Interviewer: A tryptophan sits among phenylalanines and tyrosines at this site on a peptidyl-prolyl cis-trans isomerase from Pseudomonadota, and the binder is a nanobody.

The target sequence: MKCSFFGLALVLAATSSFAAAPAKETLPSGVVIETIKAGTGASPKATDTVVVNYRGTLADGTEFDSSYKRGQPATFPLNRVVPCWTQGIQHVNVGGKAKLTCPAATAYGERGIPGVIPSNATLTFEVQVLSLQ

The starting nanobody: QVQLVESGGGMVQPGGSLRLSCAASGFLLSLYYMHWVRRAPGKGPEWVSTISPGDGRTSYADSVEGRFTISRDNAKNTLYLQMNSLKPEDTALYYCAKLLPISLGERAEYWGQGTQVTVSS

A model of the two together, with the target as the first chain:
């Protein structure tokens, strides 16, 4: 009776179905996701609360926000953040790290944030998803 | 928890000066963008001034540039707005705000109760 071990070999071949996330992905909104480190955990949903480390930069490289400068991770309900994050972070599995490029329309548009984000700014974020809450 | 308390408002004649204070608790002021925002009677919020985290770079609305100065005292965890050469148009309820650029809605900005500034003869 040797048939049971062939079934286990087929199951192990099915485990190779975990494909790496695409290195670079562009969403219909124009959000670009560049995977730096593939996560092994769950894919965040728009209704999740994410715990992240991140830094945000303007097109000229000026850093306008960073969890690292505050000395602790930040927590965001993913449906209560800029659309770039809501859309893009769903492509970053827990434990992963990605670079998000946010067209102005997915962030603060023509209005910007006075004194912080210029009008029509494209934003770049490096985001590491640590956990879901 | 985050709390902001504005003070230092009052009545002043045109050309006068006032210094507003915003005492913060529950976070370190120097780690965040901080705004002064005002609401004139019957109008929506108008951005007045911003100070950046860390190095403390400042910016101002055109209507107040050269007359108003934003600053902070990190040891007291307190934000200031020095208002000089006040005009009747500066009459408003003044608020300080903590900004977290990524968040939307109630987590994007925290507001105090405001302090009234009235400029009249």
């Amino acid at each position: 009776m040797k048939c049971s071990f062939f079934g286990l070999a087929l199951v192990l071949a099915a485990t190779s179905s975990f494909a790496a996330a695409p290195a670079k992905e562009t969403l219909p909104s124009g959000v670009v996701i560049e995977t730096i480190k593939a996560g092994t955990g769950a894919s965040p949903k728009a209704t999740d609360t994410v715990v992240v480390n991140y830094r945000g930069t303007l097109a000229d490289g000026t850093e306008f926000d960073s969890s690292y400068k505050r000395g602790q991770p930040a927590t965001f309900p993913l449906n209560r953040v800029v659309p770039c994050w809501t859309q893009g972070i769903q492509h970053v599995n827990v434990g992963g790290k990605a670079k998000l490029t946010c067209p102005a329309a997915t962030a603060y548009g023509e209005r910007g944030i006075p004194g912080v984000i210029p009008s029509n700014a494209t934003l770049t974020f490096e985001v590491q998803v640590l956990s879901l809450q | 928890q985050v709390q902001l308390v504005e003070s230092g408002g009052g009545m002043v004649q045109p050309g006068g000066s006032l210094r507003l204070s915003c005492a913060a608790s529950g976070f370190l002021l120097s780690l965040y963008y901080m705004h002064w925002v005002r609401r004139a009677p019957g109008k929506g919020p108008e951005w007045v001034s911003t100070i950046s985290p860390g190095d403390g770079r400042t910016s101002y609305a055109d209507s107040v540039e050269g007359r108003f100065t934003i600053s902070r005292d990190n040891a007291k965890n307190t934000l200031y707005l020095q208002m000089n050469s006040l005009k009747p148009e500066d009459t408003a309820l003044y608020y300080c705000a903590k900004l977290l650029p990524i968040s939307l809605g109630e987590r994007a900005e925290y507001w105090g109760q405001g302090t009234q500034v009235t400029v009249s003869s």

What kind of evidence do we have?

Designer: All structures and outcomes here are computed predictions, untested by experiment.

Interviewer: Take Y32S, in the binder's CDR1, where Tyr32 rests against target Arg70. What happens?

Designer: The calculation strongly disfavors it. It finds no reliable placement for the nanobody, perhaps because serine is too short to replace a ring lying against arginine.

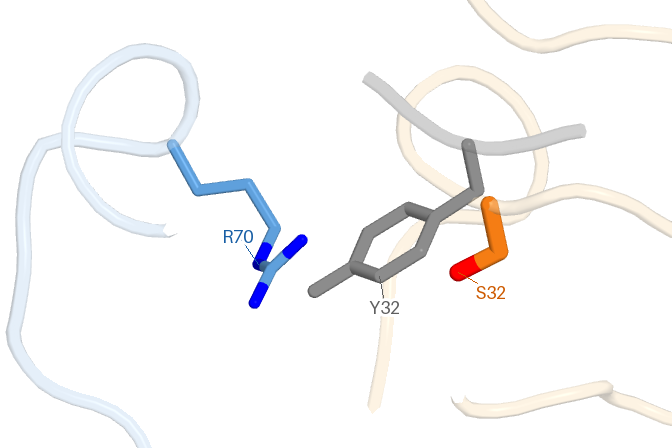
Y32S near target Arg70, with the old side chain gray, the new one orange and target residues blue. In every panel, a dashed line is a polar contact in that particular model; only those that persist from model to model count as bonds in the text.

Interviewer: In CDR3, Ile102 touches target Tyr54, Phe76, Val81, Trp85 and Phe125, and shares a backbone hydrogen bond with Val82. What about I102F?

Designer: It is heavily disfavored, and no dependable complex emerges. This hydrophobic pocket probably fits a compact branched side chain better than a broad ring.

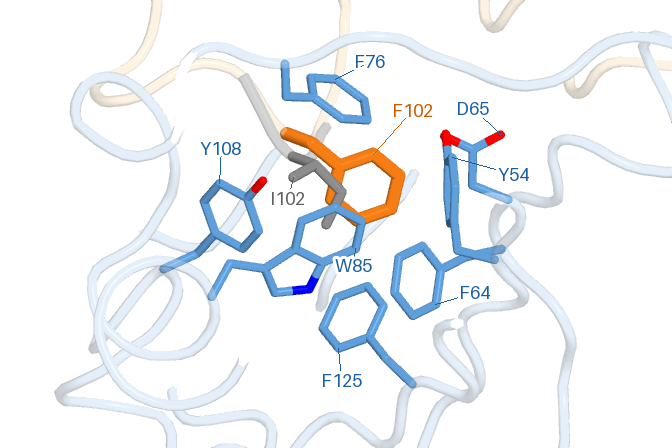
I102F among target Tyr54, Phe76, Trp85 and Phe125.

Interviewer: And S59F in CDR2, where the serine just grazes target Gly115?

Designer: That candidate is disfavored. Phenylalanine settles against Gly115, but binder Thr50 loses its contact there, so the ring may crowd its neighbors.

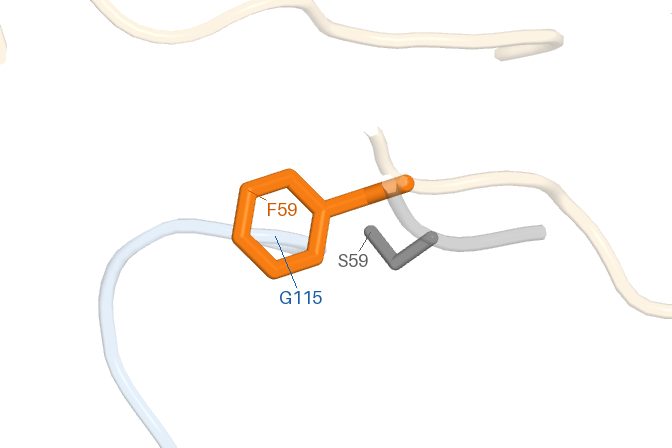
S59F beside target Gly115.

Interviewer: CDR1's Tyr33 lies against target Phe64 and Val116 and hydrogen-bonds to the Phe64 backbone. How does Y33K fare?

Designer: It is disfavored by a wide margin, with no trustworthy binding mode. Burying a charge against those nonpolar residues is likely costly.

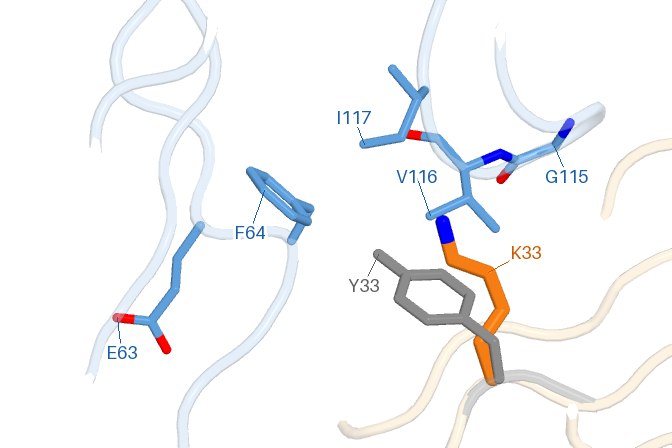
Y33K laid onto the earlier design's pose, near target Phe64, Gly115 and Val116.

Interviewer: E106D shortens a CDR3 glutamate that only brushes target Arg80. Does it matter?

Designer: The calculation favors it, and it becomes the running best. Aspartate keeps the charge and the faint touch on Arg80, while binder Thr50 loses contact with target Gly115. These contacts don't explain the gain.

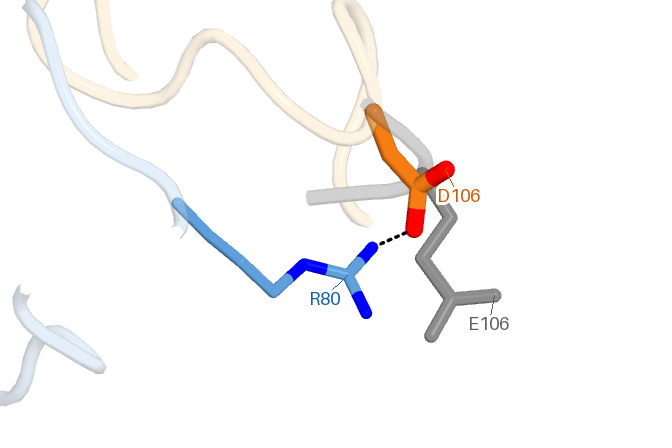
E106D beside target Arg80.

Interviewer: In that design, CDR3's Pro101 meets target Phe64, Asp65 and Val116, and its backbone hydrogen-bonds to Tyr108. What does P101L do?

Designer: It is favored, and joins E106D in the running best. Leucine keeps Phe64 and Asp65 but gives up Val116 and the hydrogen bond, and binder Leu100 comes away from target Phe76. Replacing the rigid proline may let the loop settle better, though the contacts alone show no advantage.

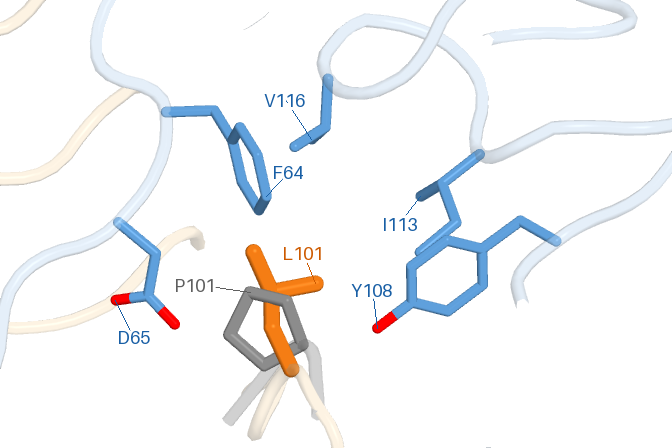
P101L with target Phe64, Asp65, Tyr108 and Val116.

Interviewer: Y33M replaces the binder tyrosine that touches target Phe64 and Val116. What is the verdict?

Designer: Strongly disfavored, with the nanobody's position left uncertain. Hydrophobicity alone seems insufficient here, since methionine is nonpolar but also slender and flexible.

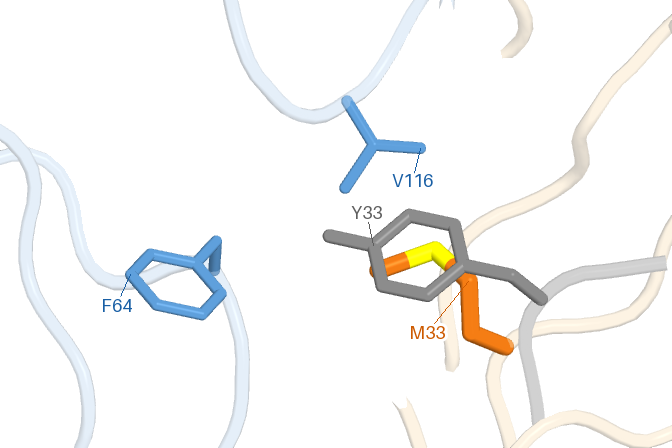
Y33M near target Phe64 and Val116.

Interviewer: What about L101W, at the binder leucine now lying against target Phe64 and Asp65?

Designer: It is sharply disfavored against the running best. No convincing complex is predicted, which suggests that the indole is too bulky for this spot.

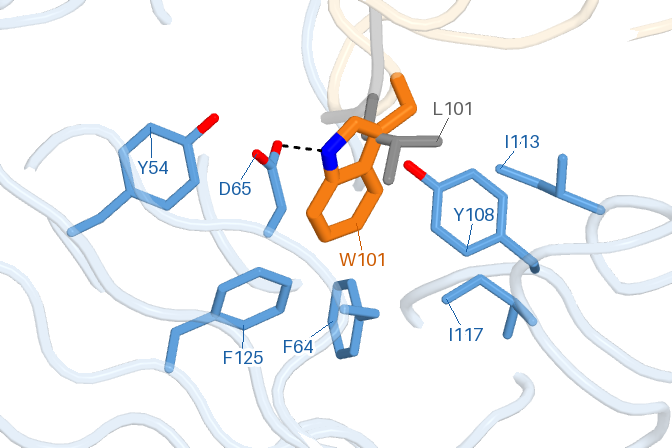
L101W among target Tyr54, Phe64, Asp65 and Tyr108.

Interviewer: CDR1's Leu31 leans on target Arg70. How does L31Y compare?

Designer: The two come out about level, so leucine stays. Tyrosine meets the same arginine, and its ring apparently adds little.

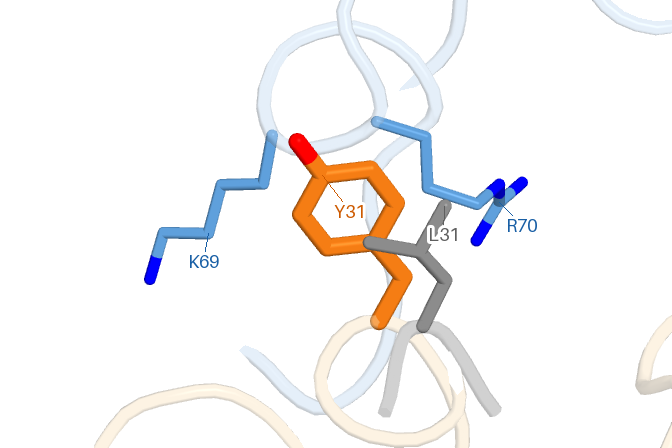
L31Y beside target Lys69 and Arg70.

Interviewer: And Y33I, replacing the tyrosine that contacts target Val116 and bonds to the Phe64 backbone?

Designer: The calculation is roughly indifferent, and tyrosine is retained. Isoleucine holds on to Val116 while losing both interactions with Phe64. The hydrogen bond therefore looks dispensable, and a stiffer, branched side chain may cover Val116 better than methionine does.

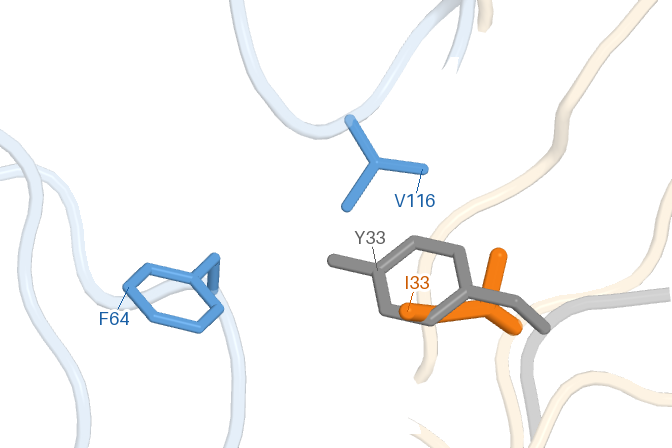
Y33I with target Phe64 and Val116.

Interviewer: L101Y changes the leucine next to target Phe64 and Asp65. Where does that candidate land?

Designer: Far behind, strongly disfavored. Yet tyrosine keeps both contacts, reaches target Ile113 and Val116, and hydrogen-bonds through its backbone to Tyr108. The contacts don't account for the drop, but together with L101W it suggests that large rings strain the loop's fit.

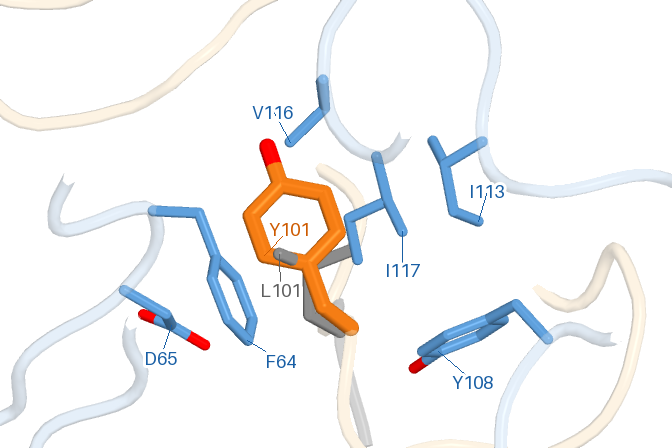
L101Y among target Phe64, Asp65, Tyr108, Ile113 and Val116.

Interviewer: CDR3's Ser103 now only skims target Phe76, Arg80 and Val81. What comes of S103T?

Designer: It is neither favored nor disfavored, so serine remains. Threonine skims the same residues, its extra methyl seemingly finding nothing to fill.

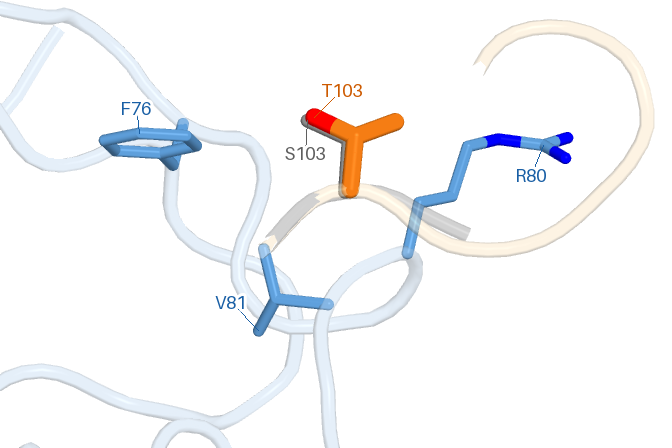
S103T near target Phe76, Arg80 and Val81.

Interviewer: Suppose Y33K is made with E106D/P101L in place, where the tyrosine still meets target Phe64 and Val116?

Designer: The calculation again disfavors it heavily and cannot place the nanobody reliably. The CDR3 mutations don't appear to make this patch any more tolerant of lysine.

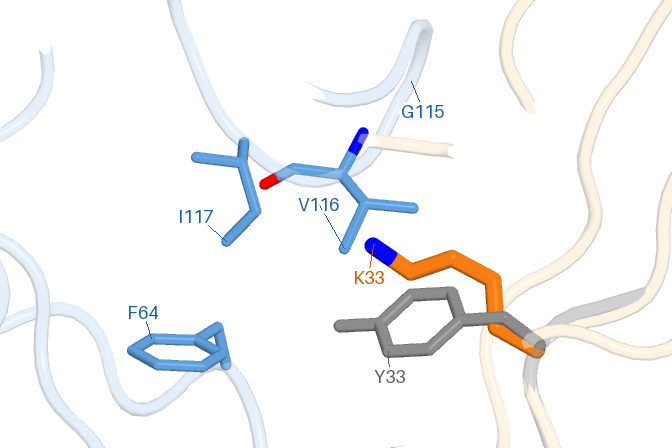
Y33K superimposed on the earlier design's pose, beside target Phe64, Val116 and Ile117.

Interviewer: Y33D brings the opposite charge to that tyrosine's place against Phe64 and Val116. How does it do?

Designer: It too is strongly disfavored, without a credible docked arrangement. Aspartate is short and costly to strip of water, and the patch seems to suit neither charge.

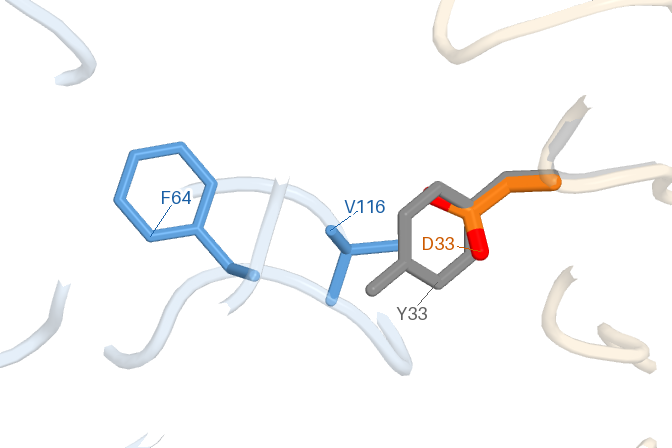
Y33D laid onto the earlier design's pose, near target Phe64 and Val116.

Interviewer: Binder Ile102 still fills the pocket around target Trp85, with backbone hydrogen bonds to Val82 and now Tyr108. What about I102Y?

Designer: A large loss, with the calculation disfavoring it and leaving the binding geometry unresolved. As with phenylalanine, the ring is probably the wrong shape, and tyrosine adds a hydroxyl to bury.

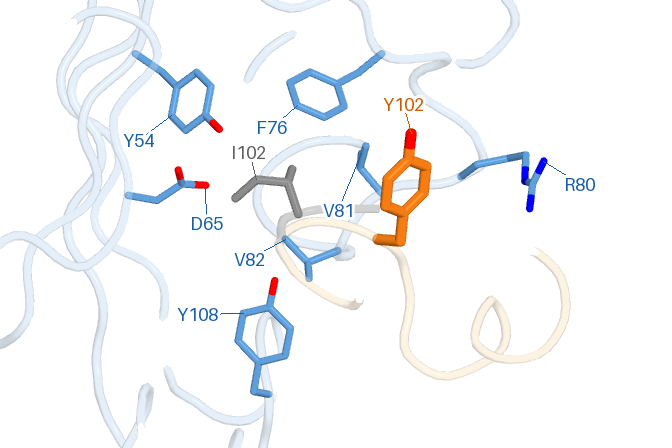
I102Y among target Tyr54, Phe76, Val81, Val82 and Tyr108.

Interviewer: Y33W enlarges the ring that lies on target Phe64 and Val116 and bonds to the Phe64 backbone. What follows?

Designer: This mutation is favored and enters the running best. Tryptophan keeps the hydrogen bond and the Val116 contact, though it no longer nestles against Phe64. Nearby, binder His35 gains a hydrogen bond to the backbone of target Pro114. The rigid indole may seat CDR1 in a way that allows both bonds.

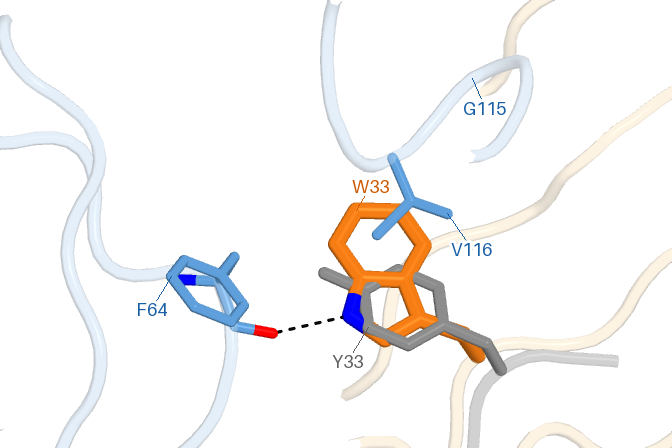
Y33W with target Phe64, Gly115 and Val116.

Interviewer: CDR3's Arg107 rests on target Pro77. What is the effect of R107M?

Designer: Essentially a tie, so arginine is kept. Methionine touches Pro77 and also target Arg80, which suggests that the binder's positive charge is not essential here.

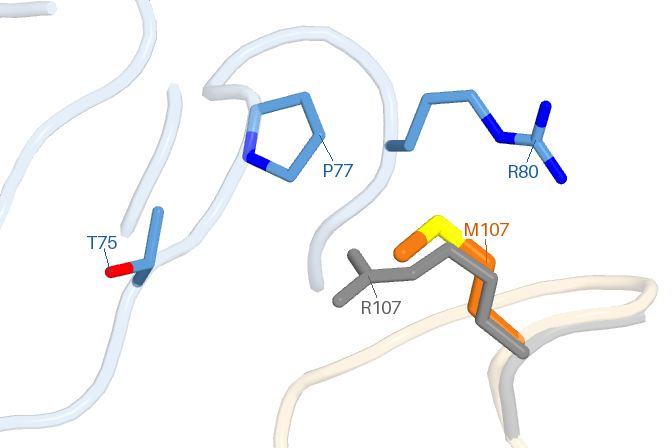
R107M near target Thr75, Pro77 and Arg80.

Interviewer: Which candidate is best overall?

Designer: E106D/P101L/Y33W. The calculation favors it greatly over the start and predicts its interface with confidence.

Its sequence: QVQLVESGGGMVQPGGSLRLSCAASGFLLSLYWMHWVRRAPGKGPEWVSTISPGDGRTSYADSVEGRFTISRDNAKNTLYLQMNSLKPEDTALYYCAKLLLISLGDRAEYWGQGTQVTVSS

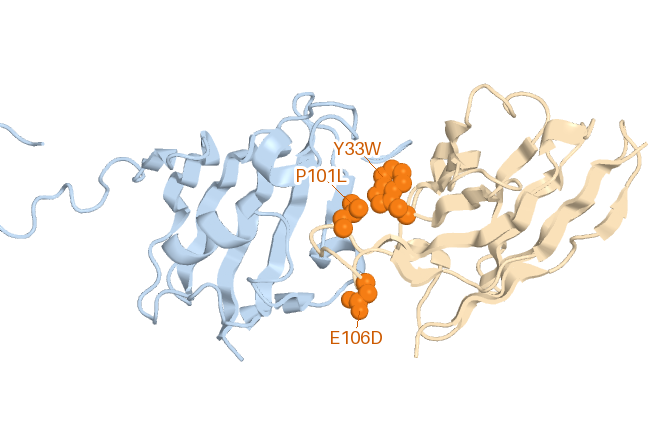
The whole final complex, with the target pale blue, the binder pale orange and the side chains changed by E106D/P101L/Y33W as orange spheres.

Interviewer: So what does this target want from a binder?

Designer: The predictions favor a CDR3 with aliphatic side chains at its center. Binder Ile102 fills the aromatic pocket around target Trp85, with backbone hydrogen bonds to Val82 and Tyr108. Binder Leu101 covers target Phe64 and Asp65. Binder Leu104, which no candidate varies, lies along target Arg80 to Val82 and adds a backbone bond. Aspartate is preferred to glutamate at binder position 106, for unclear reasons.

Against the target loop from Pro114 to Val116, they favor an uncharged, fairly rigid hydrophobic residue at binder position 33, with tryptophan ahead of tyrosine and isoleucine. Binder His35, Trp47 and Thr50 complete that patch, while Tyr32 is worth keeping against target Arg70.

On the binder, positions 31, 103 and 107 tolerate the alternatives tried. The predictions argue against aromatic rings at 101 and 102, phenylalanine at 59, serine at 32, and a charge or methionine at 33.